Our target was a bacterial thioredoxin-like fold domain-containing protein: MKIQVAGPGCPRCKETHKNVINACAELNLAADVEYITDIAKITQLGILATPAVIVDGKVVLSGRMPTVEELKRLLQK

Our starting binder was an antibody Fv: VH: QVQLVQSGAEVKKPGASVKVSCKASGYTSDDYFDHWVRQAPGQGLEWMGRIDVEGGETKYAPRLQDRVTMTRDTSTSTVYMELSSLRSEDTAVYYCARDEYDDGESRFYWGQGTTVTVSS VL: DVVMTQSPLSLPVTLGQPASISCKSSQSLQLEPGLNLLNWFQQRPGQSPRRLIYEASKRASGVPDRFSGSGSGTDFTLKISRVEAEDVGVYYCMQELHTPYTFGQGTRLEIK

A model of the two together, with the target as the first chain:
Amino acid sequence: MKIQVAGPGCPRCKETHKNVINACAELNLAADVEYITDIAKITQLGILATPAVIVDGKVVLSGRMPTVEELKRLLQK
Amino acid sequence: QVQLVQSGAEVKKPGASVKVSCKASGYTSDDYFDHWVRQAPGQGLEWMGRIDVEGGETKYAPRLQDRVTMTRDTSTSTVYMELSSLRSEDTAVYYCARDEYDDGESRFYWGQGTTVTVSS
Amino acid sequence: DVVMTQSPLSLPVTLGQPASISCKSSQSLQLEPGLNLLNWFQQRPGQSPRRLIYEASKRASGVPDRFSGSGSGTDFTLKISRVEAEDVGVYYCMQELHTPYTFGQGTRLEIK
């Protein structure tokens, strides 16, 4: 499973990144987590609002900061 | 550019509560956390918690989580920290601080501090 | 809690000379390669703190270029290339990767 967190390095974006890592740890999920801060790449992915979470190429959340519990539910689908 | 202005000094007895305000003025982005940090006399800094003003989500230091509440009033650009069941060891200067991101820049502002004295 | 250990705790320095402050954390502060969530703050006598360095090595706006930060993982350093009289104060490292966020004990810089 590949998880990408997109955001230009803002406080909410960094918190989202931490929350993804923690959600994976609580689920014992072996995931490759990447943090994308390059605005050109974020735009190329079609992401219009940050923070965003992308799971295996599909945007599952954007424009708000998810909690760890919300991420755990999203990642178990 | 943001200024953080805190409410005035407080003297409290053990067992009471205190509520400190922190009002932001000037331009700020909507991408920030507000933190509360305290400093006991002659001591270092202790992080108490933070609030995400946009979503209202809070995180507190576990040692304080049963006694601290952080809230916001977006209409007045003000955040609050309330500490209950005060003890003498809660005597400190209480700072609010804003960790903000705007247009590629990370900025960190501090309020002037609020002295809270807890004495019998 | 992540323990942040600074050394030295007291740092007398001659004006114009370099100064170096170490900060070691009990856990890694690396969120990802090249990204360490470590801050340095300066508190001048009687004033609120101000941030000097964020993400281990990035200088905050308005901070003179004589201040620099380096390190990764668990070992971090703040350097002042040439100490000036205005640099007197207490310097704190702070980690913001693990909740609760924690500060080092502080390093008091004085001119001797």

The site centred on a target helix carrying Pro11, Arg12, Lys14, Glu15, His17 and Lys18. The heavy chain covered its first turns, the preceding Pro8 to Cys10 loop and nearby Met65, while the light chain met Lys14, His17, Lys18 and Tyr35. Numbering runs sequentially along each chain. Every structure and binding outcome here was computed, and none was measured.

## Variant 1

Heavy-chain Y32L was predicted to be neutral, so the starting design remained the running best. This CDR-H1 tyrosine had made no steady contact, and leucine only grazed target Pro11. Small packing losses elsewhere carried no evident cost.

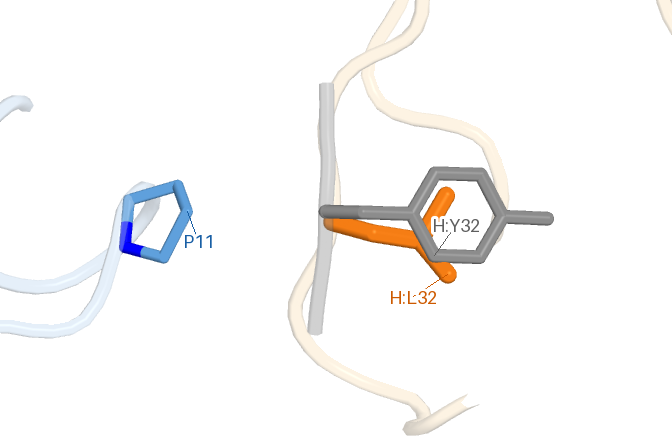
Heavy-chain Y32L beside target Pro11, with the old side chain gray, the new one orange and the target blue. Only one of the repeated predictions is pictured each time, with dashes for its possible hydrogen bonds; the text counts only contacts that most of the models share.

## Variant 2

Heavy-chain E54L + light-chain H98K made no appreciable difference in silico and was set aside. The CDR-H2 glutamate gave up its salt bridge to target Arg12, which leucine merely brushed, suggesting that this charge pair was dispensable. Light-chain position 98 stayed off the target.

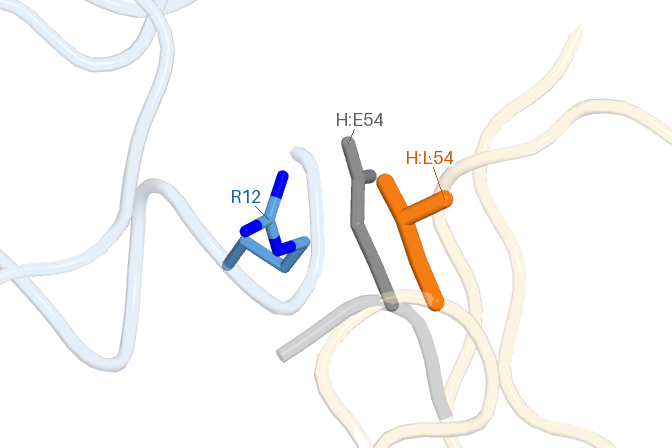
Heavy-chain E54L beside target Arg12.

## Variant 3

Heavy-chain E54L + Y101E + light-chain Q30L underperformed in silico. In CDR-H3, heavy-chain Tyr101 had lain along target Pro8 through Pro11 and hydrogen-bonded to the Pro8 backbone; glutamate reached only Gly9 and Cys10. Heavy-chain Leu54 rested against target Arg12 and light-chain Leu30 made no contact, so the lost ring was the likeliest cause.

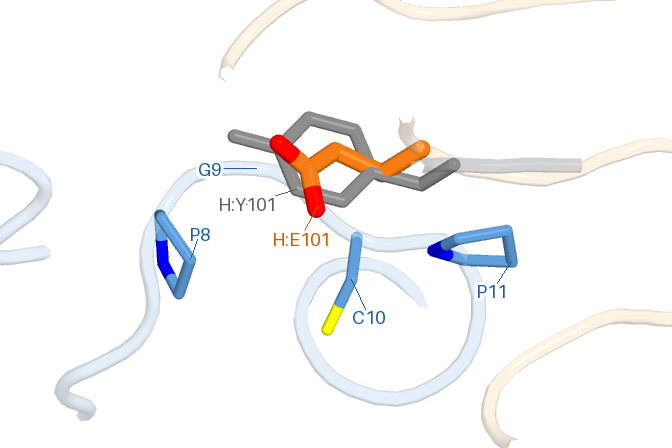
Heavy-chain Y101E with target Pro8, Gly9, Cys10 and Pro11.

## Variant 4

Light-chain E32Q + T99I was predicted to be harmless, but was not kept. The CDR-L1 glutamine still lay against target His17 and Tyr35, though without glutamate's hydrogen bond to the Tyr35 backbone. Light-chain position 99 made no steady contact either way.

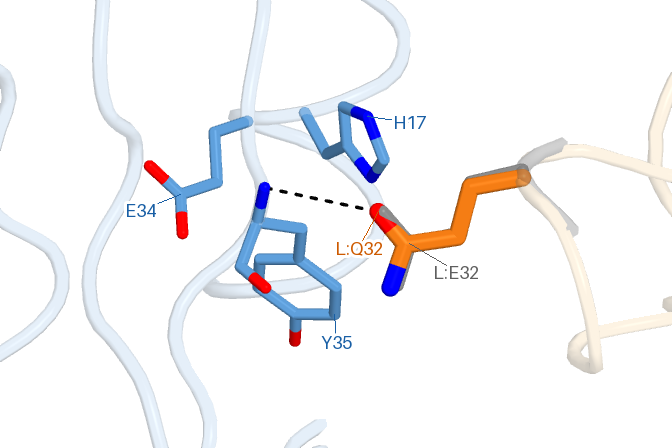
Light-chain E32Q with target His17, Glu34 and Tyr35.

## Variant 5

Heavy-chain E54L + light-chain E96D came out neutral in silico, leaving the running best unchanged. The shorter CDR-L3 aspartate lost the salt bridge to target Lys14 but kept a backbone hydrogen bond to Lys18. Since the bridge to target Arg12 went too, neither pair appeared essential.

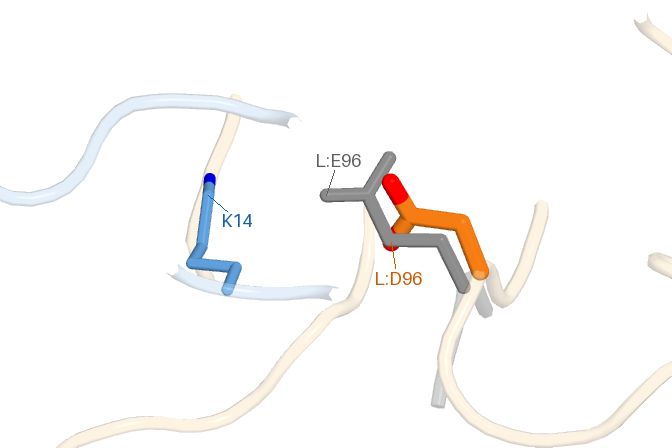
Light-chain E96D beside target Lys14.

## Variant 6

Heavy-chain D102V + light-chain E32Q + P33K was predicted to be beneficial and became the running best. This time light-chain Gln32 left target Tyr35 and hydrogen-bonded to His17 and the Val33 backbone. The other two substitutions made no steady contact. Why did glutamine behave differently from variant 4? Removing the neighbouring proline may have freed the loop, although this variant could not separate the three effects.

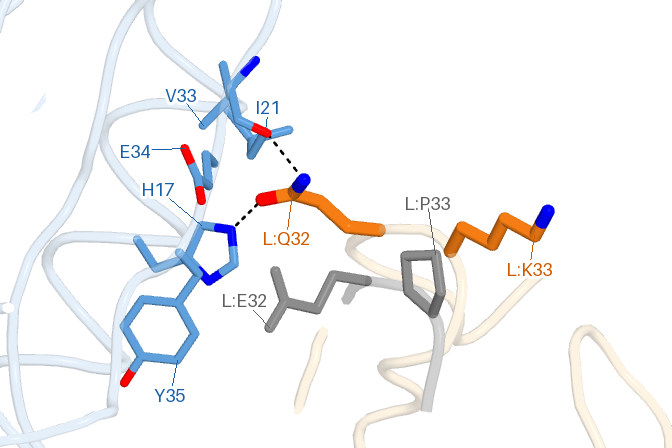
Light-chain E32Q + P33K with target His17, Ile21 and Val33 through Tyr35.

## Variant 7

Heavy-chain D99W was predicted to be strongly deleterious. The CDR-H3 aspartate had sat against target Pro11; tryptophan touched both Pro11 and Lys14, while heavy-chain Tyr101 lost its packing against target Pro8. The large ring may have crowded the site, or the negative charge near Lys14 may have been missed.

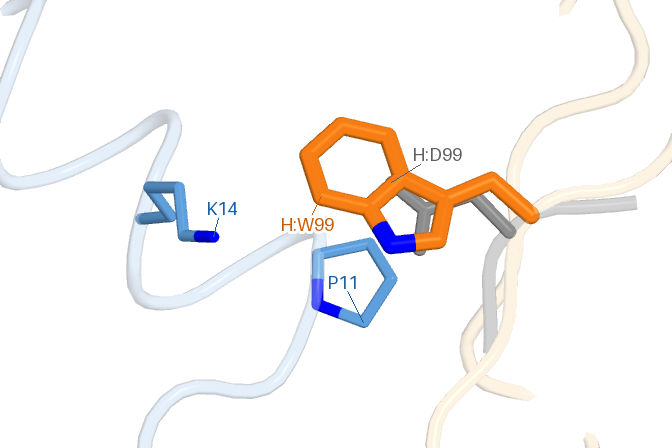
Heavy-chain D99W with target Pro11 and Lys14.

## Variant 8

Heavy-chain K59F + D99L + light-chain Y101W underperformed severely in silico. The original residues had supplied, respectively, a salt bridge to target Glu15, packing against Pro11 and a hydrogen bond to Lys18. With all three made more hydrophobic, the binder could not be placed reliably, leaving no new contacts to interpret.

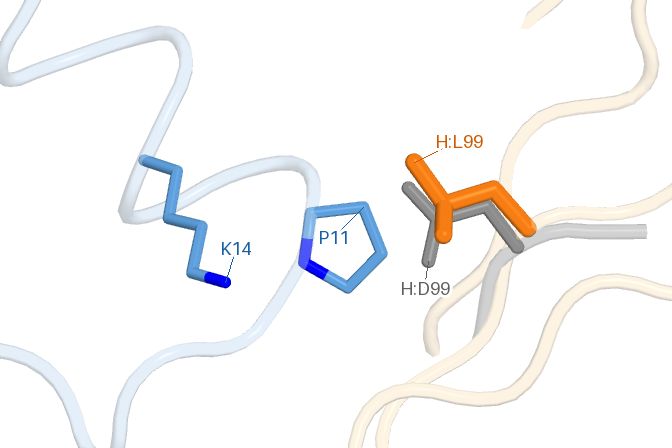
Heavy-chain D99L with target Pro11 and Lys14.

## Variant 9

Light-chain L37V + E96D was predicted to be very harmful. Leucine had pressed against target Lys18, which the shorter valine scarcely reached. The aspartate formed a salt bridge with Lys18 in place of glutamate's with Lys14, and light-chain Tyr101 moved its hydrogen bond from Lys18 to target Glu15. Because E96D had been tolerated in variant 5, suspicion fell on the valine or the combination.

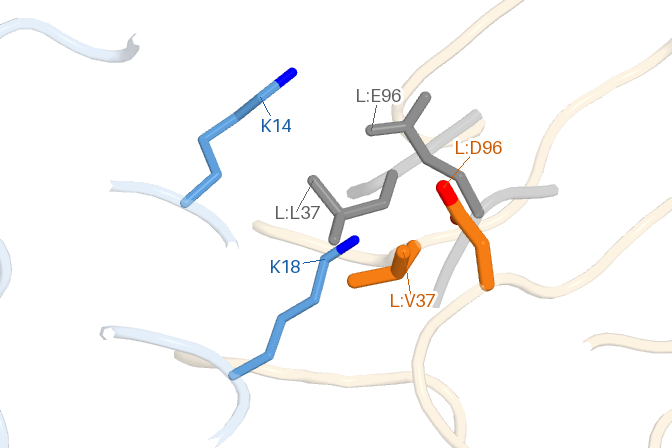
Light-chain L37V + E96D with target Lys14 and Lys18.

## Variant 10

Heavy-chain D99L + light-chain L31Q + Q32N underperformed by a wide margin in silico. It altered the contact with target Pro11, the leucine lying across target His17, Lys18 and Ile21, and the glutamine linking His17 to Val33. No dependable model of the complex emerged, so the blame could not be divided.

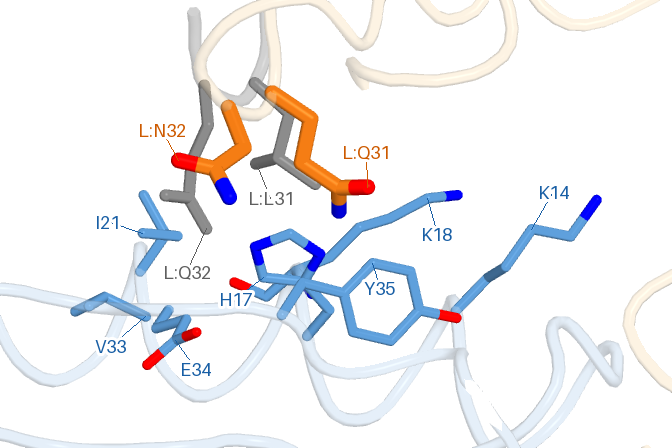
Light-chain L31Q + Q32N, laid onto the earlier design's pose, with target residues including His17, Lys18, Ile21 and Val33.

## Variant 11

Heavy-chain E54L + light-chain Q30L outperformed the running best in silico and replaced it. Heavy-chain Leu54 traded a salt bridge for packing against target Arg12, whose long side chain offers nonpolar surface as well as charge. Light-chain Leu30 made no contact, though nearby Lys33 in the same loop gained a salt bridge to target Asp32. Earlier variants containing E54L had brought no gain, so context probably mattered. This pair had also appeared in variant 3, strengthening the case against heavy-chain Y101E.

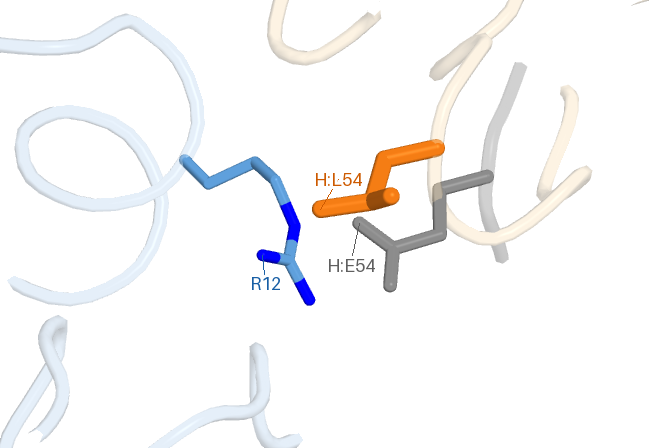
Heavy-chain E54L next to target Arg12.

## Variant 12

Heavy-chain D34L was predicted to be helpful and was carried forward. Neither side chain touched the target, so contacts did not explain the gain. Leucine might have steadied CDR-H1 next to heavy-chain Phe33, which did meet the target.

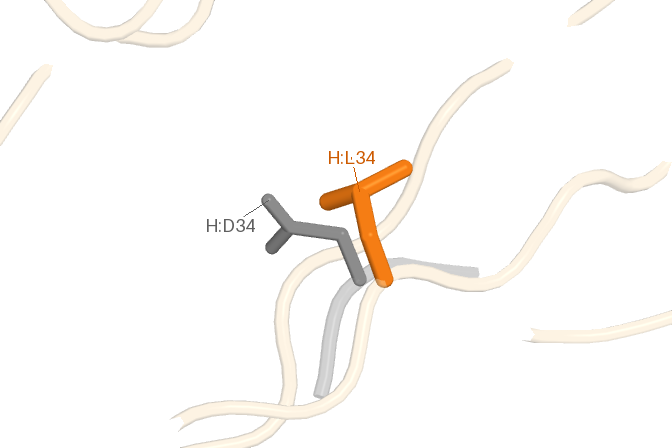
Heavy-chain D34L, with no target residue close enough to draw.

## Variant 13

For heavy-chain R50H + light-chain L31Q, the prediction was strongly deleterious. Histidine hardly reached target Glu15, with which arginine had formed a salt bridge. Glutamine hydrogen-bonded to target His17 and the Lys14 backbone but lost leucine's packing against Lys18 and Ile21, and light-chain Gln32 shifted to target Tyr35. Either substitution could have done the damage.

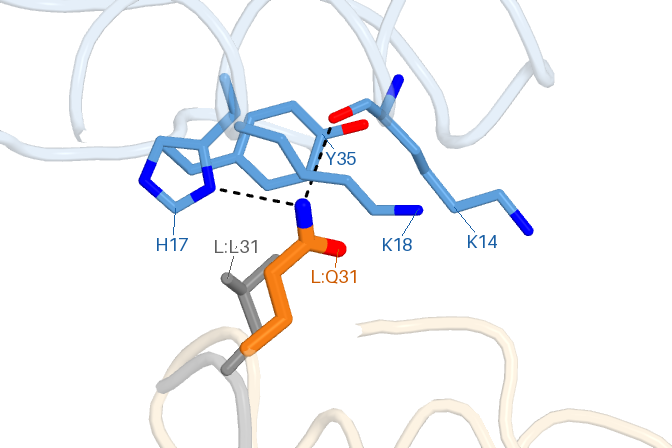
Light-chain L31Q, with the old binder laid onto the new pose, beside target Lys14, His17, Lys18 and Tyr35.

## Variant 14

Light-chain Q32S + K33P + E96D was predicted to be harmful. Serine, apparently too short, lost glutamine's hydrogen bonds to target His17 and Val33, and light-chain Leu31 and Leu37 slipped off target Ile21 and Lys18, respectively. The aspartate kept the backbone bond to Lys18. The restored proline made no contact but may have constrained the loop.

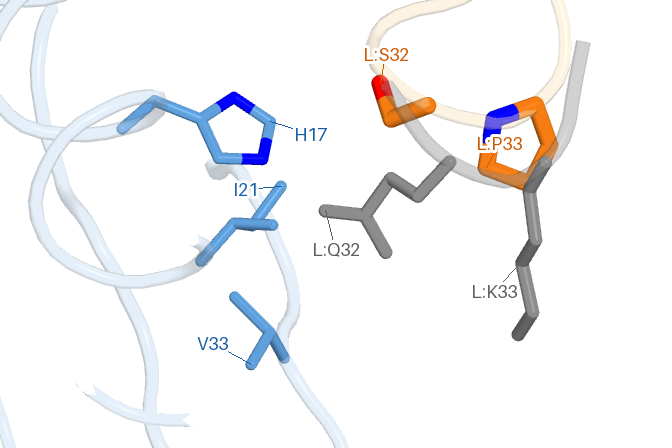
Light-chain Q32S + K33P with target His17, Ile21 and Val33.

## Variant 15

Heavy-chain D99W, now on the newer running best, again underperformed badly in silico. Tryptophan once more added target Lys14 to the Pro11 contact, while heavy-chain Asp52 lost target Met65. The same result on two backgrounds suggested a poor local fit, despite the extra contact.

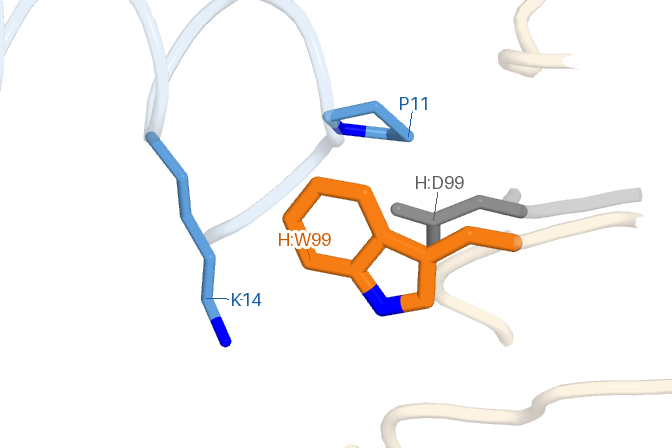
Heavy-chain D99W beside target Pro11 and Lys14.

## Variant 16

Heavy-chain D99K + light-chain Y101V was predicted to be highly deleterious, and yielded no trustworthy binding geometry. We could only infer why: lysine would bring positive charge near target Lys14, and valine lacks the hydroxyl that let tyrosine hydrogen-bond to target Lys18.

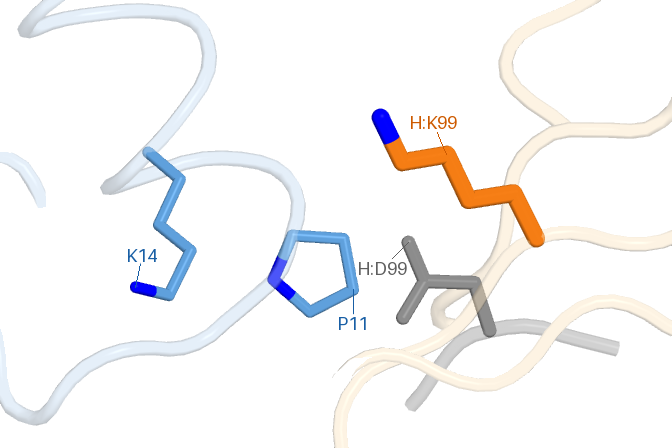
Heavy-chain D99K with target Pro11 and Lys14.

## Variant 17

Light-chain Q32E underperformed in silico. Glutamate kept the hydrogen bond to target His17 but lost the packing against Ile21 and the bond to the Val33 backbone. Glutamine's amide can donate a hydrogen bond to a backbone carbonyl, whereas a carboxylate cannot, which plausibly explained its advantage in this version of the loop.

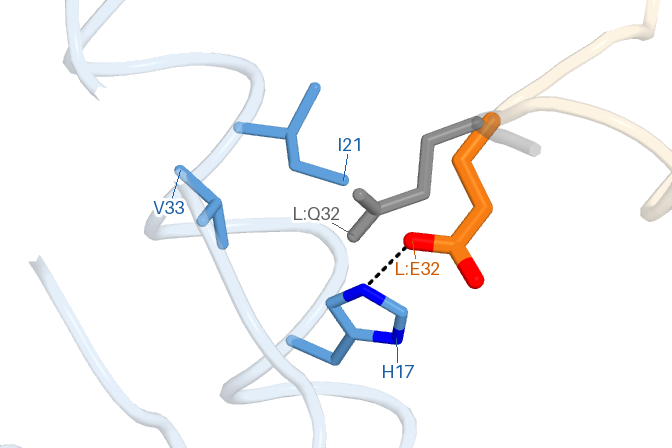
Light-chain Q32E with target His17, Ile21 and Val33.

## What the target wanted

The overall best was variant 12, which far outperformed the start in silico and had a confidently predicted interface. It carried heavy-chain D34L + E54L + D102V and light-chain Q30L + E32Q + P33K: VH: QVQLVQSGAEVKKPGASVKVSCKASGYTSDDYFLHWVRQAPGQGLEWMGRIDVLGGETKYAPRLQDRVTMTRDTSTSTVYMELSSLRSEDTAVYYCARDEYVDGESRFYWGQGTTVTVSS VL: DVVMTQSPLSLPVTLGQPASISCKSSQSLLLQKGLNLLNWFQQRPGQSPRRLIYEASKRASGVPDRFSGSGSGTDFTLKISRVEAEDVGVYYCMQELHTPYTFGQGTRLEIK

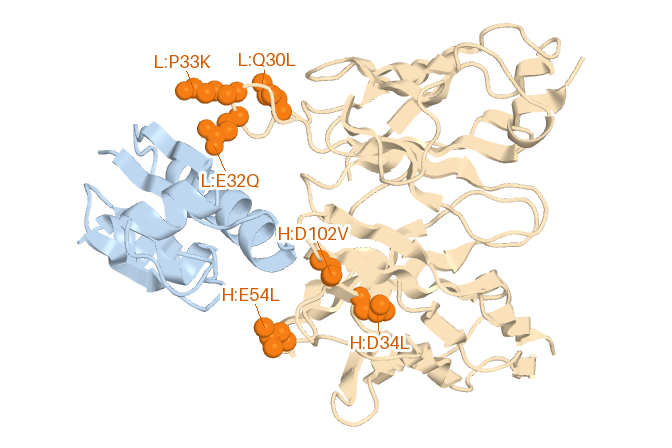
The final complex, with the target pale blue, the binder pale orange and side chains that differ from the start as orange spheres.

So what did the predictions favor? On the heavy chain, they favored Tyr101 along the target's Pro8 loop, small, acidic Asp99 beside target Pro11, and basic Arg50 and Lys59 at target Glu15. Heavy-chain Phe33, never varied, spanned the helix and target Met65. Leucine suited heavy-chain position 54, against target Arg12, and position 34, away from the interface.

On the light chain, they favored hydrophobic Leu31 and Leu37 across the target's His17, Lys18 and Ile21 surface, Tyr101 hydrogen-bonding to target Lys18, and Gln32 reaching target His17 and Val33, probably without a proline next door. Several of these preferences rested on combined substitutions and remained tentative.

They argued against tryptophan, and possibly leucine or lysine, at heavy-chain position 99, against shortening the CDR-L1 contact residues or making their leucines polar, and against giving up either chain's Tyr101.